Tuning a nanobody against an HPF/RaiA family protein

The target is an HPF/RaiA family ribosome-associated protein from Uliginosibacterium sp., or possibly one domain of it. The binding site spans several strands, nearby loops and a helical face rich in arginine and lysine.

Target sequence: MRTIIHSKDLEVDDVLREHIERRTLMSFSRLGERISRIEIFLSDLNGPRGGVDKHCKIEVHLTNLPLAVLDDLDSDVIRLVDRALARTTRLVSKRLERAQQVHRHRFSAEARFA

Starting nanobody (VHH) sequence: QVQLQESGGGLVQAGGSLRLSCTASGRTSSISLMGWFRQAPGKEREFVATVDLREGFTDYADSVKGRFTISRDNAKNTVYLQMNSLKPEDTAVYYCAAIARLSSNPFDYKVYWGQGTQVTVSS

The two are predicted to dock like this:
């Protein structure tokens, strides 16, 4: 599982990069066999005037499933990344569960005709 | 261009309930996320709840889990925040936010905010 961090108008120093990589590994380690790569896009949408203006987009590339995409927003970059990763873990888990649910639905429909 | 209009704030006693509404107008098809933030006097604006408009997933701040529910009406471009078991600590101006995608460029997004609605919870 590979994590790629992109940024625009926001500095990703070594401390932040290490934090993101560690939290990503912790969040997705149990799902790693279904994930080919994770791309994280960090930016400052409205500049330094303050407020809630940091954006995080996470794209998770899944084996044989559609791309999972999530956005998040906060004023603090650490809080932003932590929340975005947690939400993305839930999104990916539900995508995998939905794929299993589709298989169960077909099986149940066939059983009803038997 | 997106405009957000909040409603539903007011004064309520502790233990009571309120329902906030936020209606989006303008170029609403580009909105990927809607949510609620709040700001008490002298504090930073903090996350409360969000709903992903692509997949419908919701998330909540720990301080409101189990008491607040975010939901949406896609036909009306409206999100709701049902606030139950209100505490004095929930007193704040509540702001609706929307994130809109402007292009296929992964960094080309804009944040829109409503004017805010006051929620006051008395003890």

Residues are numbered sequentially along each chain, not by an antibody scheme. Every structure, gain, loss and neutral effect here is a computational estimate, not a measurement.

At the start, the binder's CDR3 lies across the strands, from target H6 to L73, while CDR2 faces helical R87, R90, L91, K94 and R95. CDR1 reaches target D71, and framework residues cover target V52, L73 and R83. Each trial mutates the current lead, initially this starting nanobody, and is compared with it.

Q: In the first trial, what do F57Y in CDR2 and Y109L in CDR3 do?

A: They are predicted to destabilize the complex greatly, leaving no reliable pose. Binder F57 originally touches target L91 and K94, while Y109 lies against target L45, H55, K57 and D71 and hydrogen-bonds to K57. Leucine cannot make that side-chain bond, but this pair does not isolate either mutation.

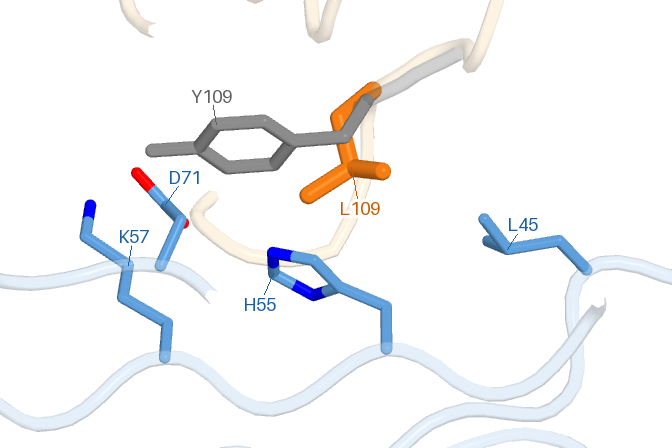
Y109L near target L45, H55, K57 and D71, with the old side chain gray, the new one orange and target residues blue. Each close-up shows one of several predicted models, with close polar atoms joined by dashes; some don't hold up in repeat predictions, and the text doesn't count them.

Q: What about L33G in CDR1 with F107S in CDR3?

A: Computed binding falls sharply, and no pose is convincing. Binder L33 only grazes the target, but F107 spreads over target H6, S7, K8, F41 and S43. Losing that broad ring is a plausible cause, though glycine may also loosen CDR1.

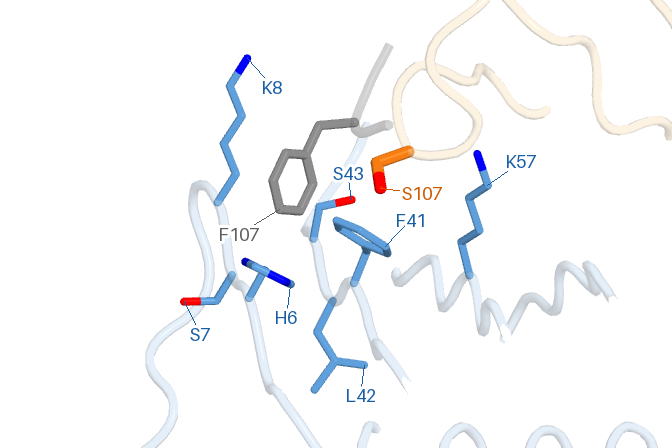
F107S laid onto the earlier pose, near target H6, S7, K8, F41 and S43.

Q: How does F107R fare alone?

A: It ranks far lower, again without a dependable pose. Arginine is large, but it replaces a nonpolar ring with a flexible, positive side chain near target K8. Bulk alone apparently does not satisfy this patch.

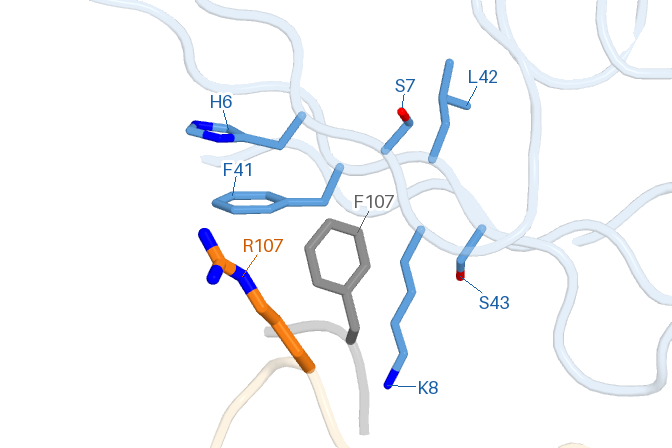
F107R laid onto the earlier pose, near target H6, K8 and F41.

Q: What happens with S32H in CDR1?

A: The predicted effect is strongly negative, and the pose becomes uncertain. Binder S32 hydrogen-bonds to target D71. Histidine can also donate a hydrogen bond, but its ring may not fit where a small hydroxyl does.

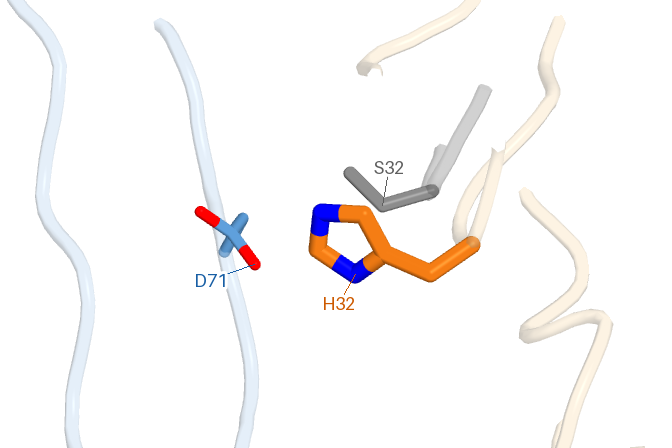
S32H beside target D71.

Q: And F57Y paired with P106D in CDR3?

A: Computed binding is about unchanged, so the current lead stays. Binder Y57 keeps the contacts with target L91 and K94. Binder D106 still touches target F41 and gains a salt bridge to K57, but nearby target E59 may repel it. Since F57Y is tolerated here, Y109L becomes the likelier cause of the first trial's drop.

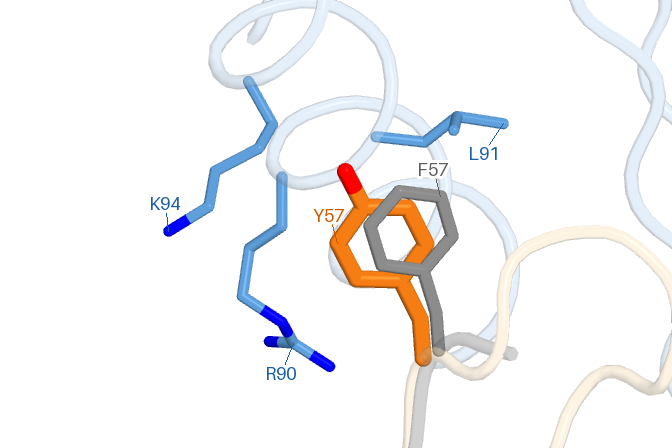
F57Y near target R90, L91 and K94.

Q: What does Y109H do?

A: It underperforms in silico. The shorter ring touches only target H55, giving up L45, D71 and the hydrogen bond to K57. Binder T50 and D59 also lose contact with target R87. Tyrosine's reach and hydroxyl seem to matter.

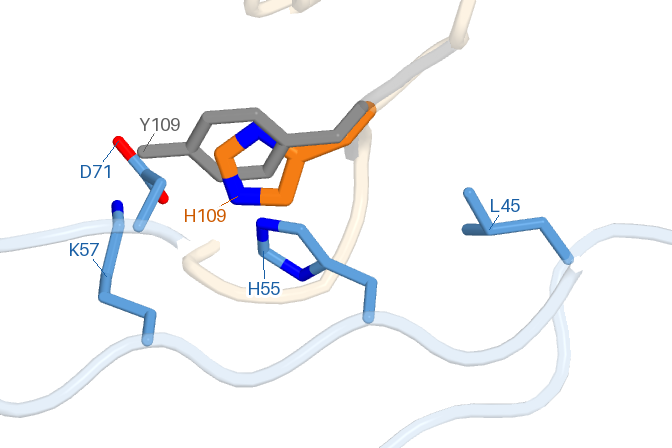
Y109H among target L45, H55, K57 and D71.

Q: How about D52M in CDR2?

A: It ranks much lower, with no trustworthy pose. Binder D52 only brushes target V69, L70 and R87, so lost contacts explain little. The short aspartate might help shape the loop.

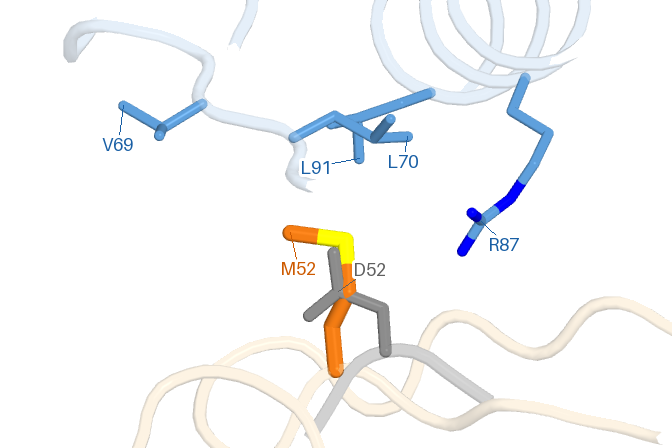
D52M near target V69, L70, R87 and L91.

Q: What follows from I99V in CDR3?

A: It is predicted to stabilize the complex and becomes the current lead. Valine keeps target L73 but releases H55. Elsewhere, binder L33 meets target D72, D59 meets target R83, and the T58 backbone hydrogen-bonds to target R90. Removing one methyl group may let the whole binder settle closer.

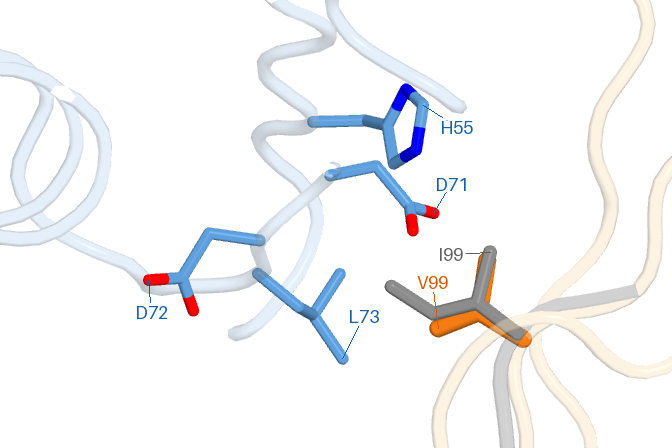
I99V near target H55, D71, D72 and L73.

Q: What do S32T and R54D, in CDR1 and CDR2, do together?

A: Computed binding goes up, and both are carried forward. Threonine preserves the hydrogen bond to target D71, while binder position 54 has no stable contact before or after. A negative charge may suit the basic helix better, but the contacts do not explain the gain, and neither mutation can claim it alone.

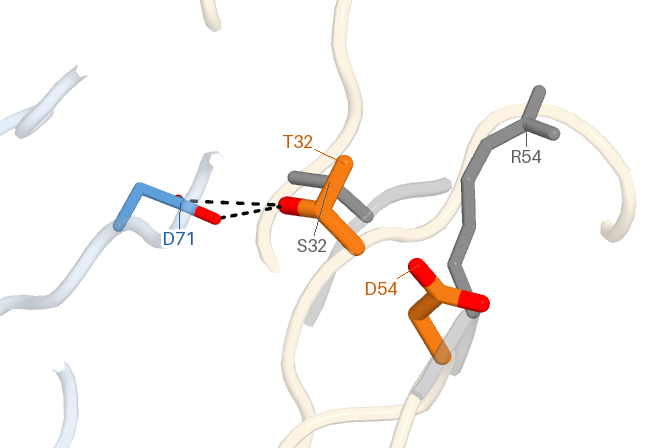
S32T and R54D, shown with target D71.

Q: How does F57I compare?

A: It outperforms the current lead in silico and replaces it. Phenylalanine touches target R90, L91 and K94. Isoleucine gives up K94, adds L70 and R87, and makes a backbone hydrogen bond to R87. Binder L33 gains target D71, D52 gains target L70, and E55 gains a backbone hydrogen bond with target K94. A compact, branched side chain seems to fit better between strand and helix.

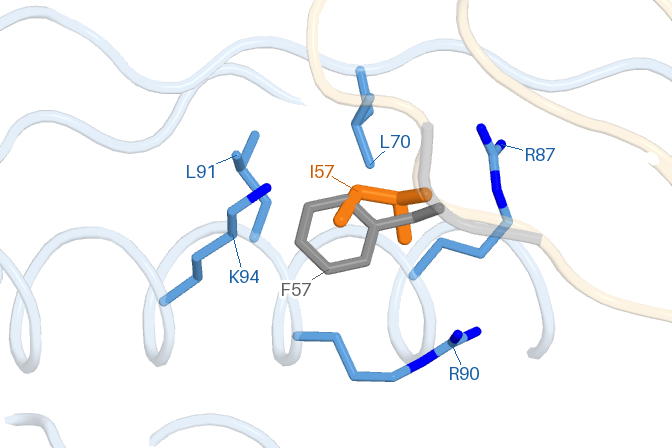
F57I among target L70, R87, R90, L91 and K94.

Q: What is the effect of V99Y?

A: It is predicted to destabilize the complex severely. Tyrosine keeps target L73 and adds hydrogen bonds to H55 and D71, and binder R101 gains a salt bridge to target D71. Yet binder D52 and I57 lose target L70, and Y109 no longer rests against target K57. The ring probably wedges the surfaces apart, so extra local bonds need not mean a better fit.

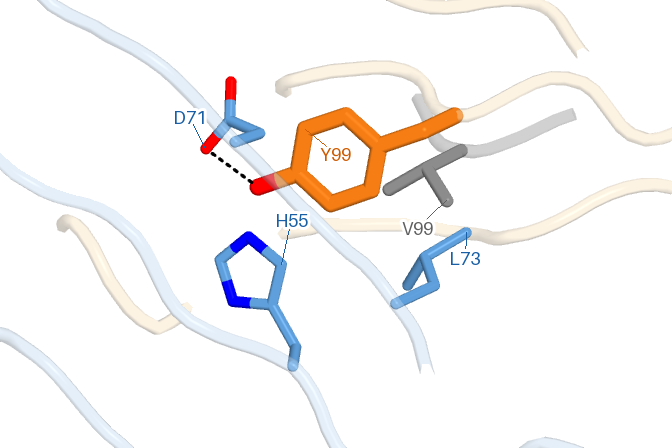
V99Y near target H55, D71 and L73.

Q: What about T32R with D54G?

A: The pair ranks far lower, and the pose shifts. Binder R32 leaves target D71 for a salt bridge with E21, close to like-charged R17. Glycine drops a faint contact with target R95, and binder E55 loses target L91 and its backbone bond with K94. Arginine may be too long for the original site, although glycine could contribute.

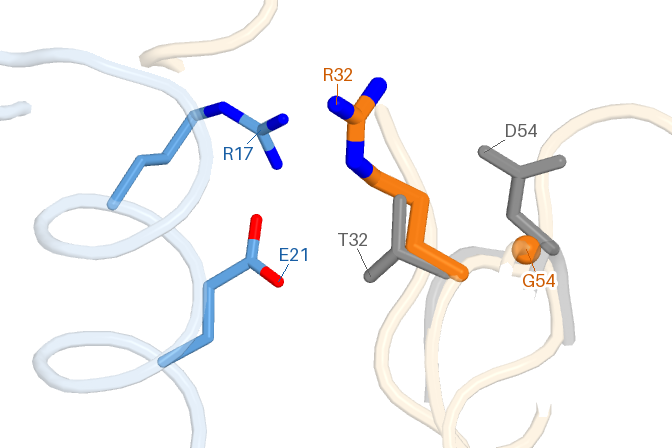
T32R and D54G near target R17 and E21, with the old binder laid onto the new pose.

Q: And D54N with F107Y?

A: Computed binding drops steeply, leaving no credible pose. Asparagine removes a negative charge near target R95, while tyrosine adds a hydroxyl at the patch around target F41. Either could be responsible.

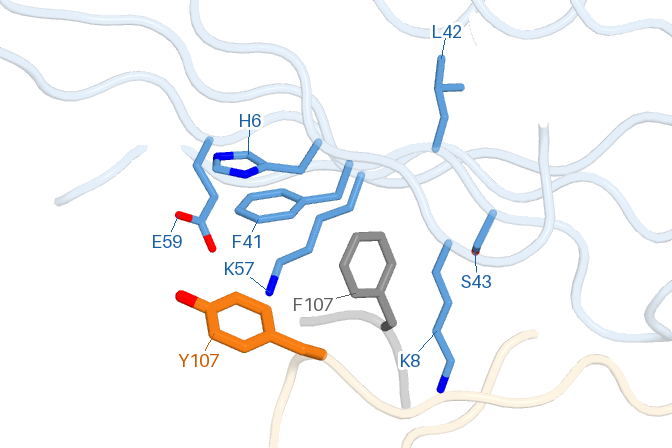
F107Y laid onto the earlier pose, near target H6, K8, F41 and S43.

Q: How do T50A and T58L, both in CDR2, fare?

A: The predicted effect is heavily negative, and the binder cannot be placed with confidence. Binder T50 rests against target R87, and the T58 backbone bonds to target R90. Alanine offers less surface and leucine might disturb that backbone, but their effects cannot be separated.

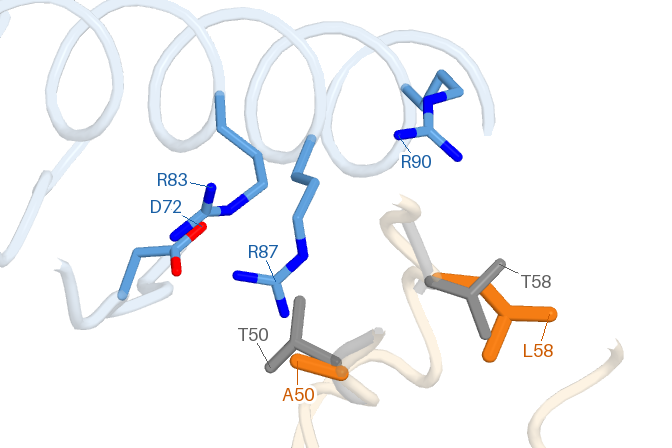
T50A and T58L laid onto the earlier pose, near target D72, R83, R87 and R90.

Q: What does E55R in CDR2 do?

A: It ranks lower and adopts a different pose. Glutamate touches target L91 and forms salt bridges with K94 and R95, whereas arginine pairs with target E18. Reversing the charge probably drives the loop off the basic helix.

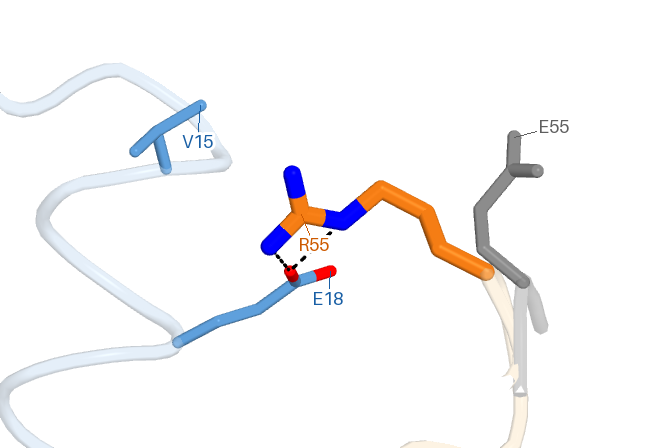
E55R near target V15 and E18, with the old binder laid onto the new pose.

Q: What happens with T32I?

A: Computed binding goes down. Isoleucine still touches target D71 but has no hydroxyl to bond with it. Binder L33 also loses target D71, and D52 loses target L70. Branching alone apparently cannot replace the hydrogen bond.

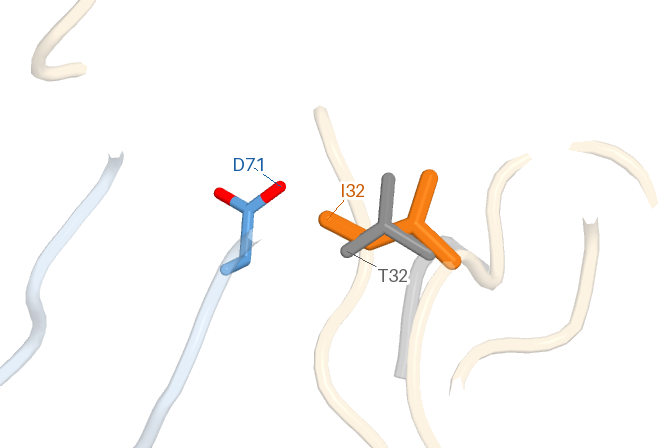
T32I beside target D71.

Q: What about L33F with F107Y?

A: The predicted effect is roughly neutral, and the current lead stays. Binder F33 adds target L73 and R87. Binder Y107 hydrogen-bonds to the target S7 backbone but loses H6 and S43. Elsewhere, binder D54 gains a salt bridge to target R95, while D52 and I57 lose target L70. Tyrosine can therefore be accommodated, which casts suspicion on D54N in the earlier pairing, unless L33F compensates here.

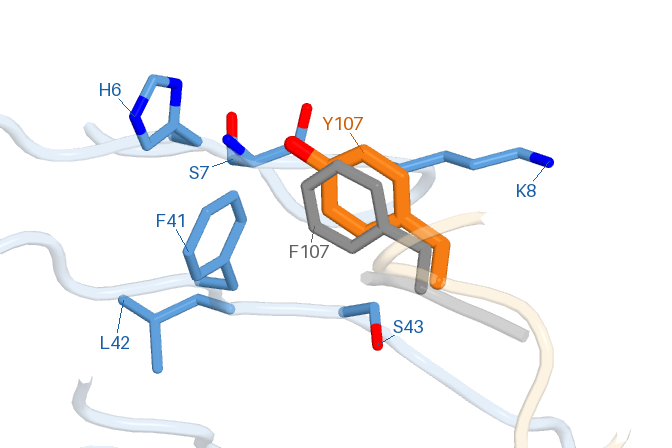
F107Y near target H6, S7, K8, F41 and S43.

Q: How do L33H and the CDR2 mutation V51I perform?

A: They underperform by a wide margin in silico. Histidine keeps target D71 but loses D72, and binder position 51 only skims target R87 either way. Binder Y109 gains a hydrogen bond to target S43 but no longer lies against K57, while D52 and I57 lose target L70. Either mutation could be unsettling the fit.

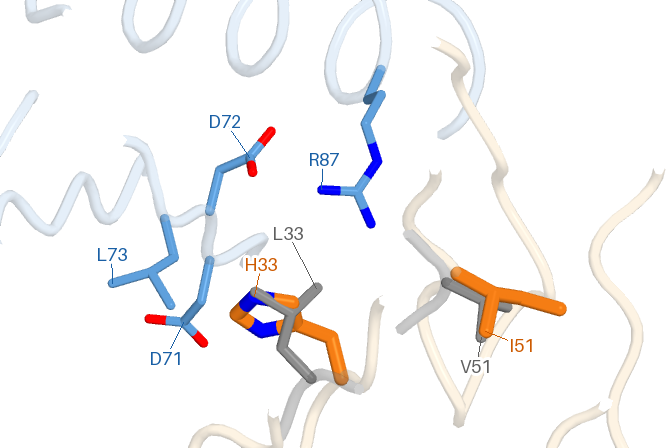
L33H and V51I near target D71, D72, L73 and R87.

Q: What does D52E do?

A: It ranks lower. Glutamate keeps the charge and the contact with target L70, and new contacts appear, including a salt bridge from binder D54 to target R95. However, binder I57 loses target L70, and Y109 no longer rests on target K57. As with methionine, extra length may be the problem.

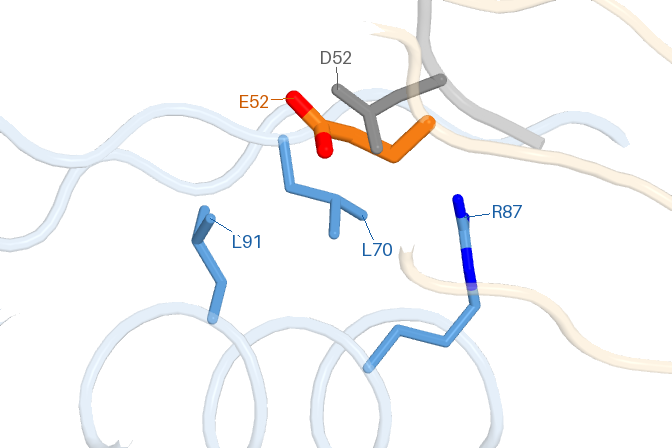
D52E near target L70, R87 and L91.

The best design overall carries S32T, R54D, F57I and I99V. It ranks far higher than the start, and its interface is predicted with confidence.

Final sequence: QVQLQESGGGLVQAGGSLRLSCTASGRTSSITLMGWFRQAPGKEREFVATVDLDEGITDYADSVKGRFTISRDNAKNTVYLQMNSLKPEDTAVYYCAAVARLSSNPFDYKVYWGQGTQVTVSS

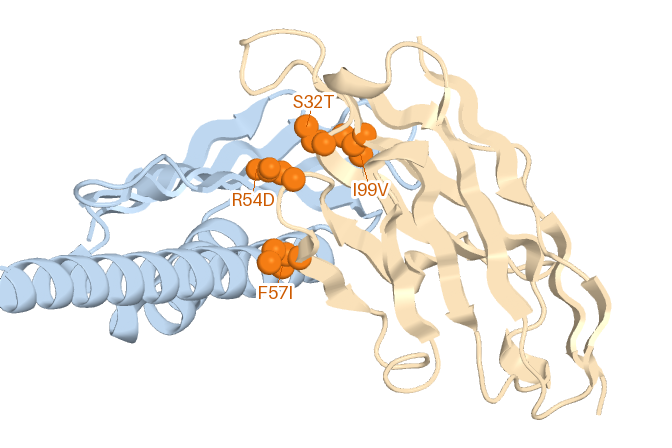
The whole final complex, with the target pale blue, the binder pale orange and side chains that differ from the start as orange spheres.

So what does this target want? On the strands, the predictions favor an aromatic ring at binder position 107 over target F41, tyrosine at 109 reaching target K57, and a small hydroxyl side chain at 32 bonding to target D71. Compact hydrophobic residues do best at 99, against target L73, and at 57, between target L70 and the helix. Framework F37, R45, F47 and W113 complete the interface but were not varied.

Toward the basic helix, the predictions favor glutamate at binder position 55, facing target K94 and R95, and a short aspartate at 52. With less certainty, they support aspartate at 54 and the threonines at 50 and 58. They argue against positive charge at 55 or 107, bulk at 32 or 99, longer side chains at 52, and new local bonds gained at the expense of the wider fit.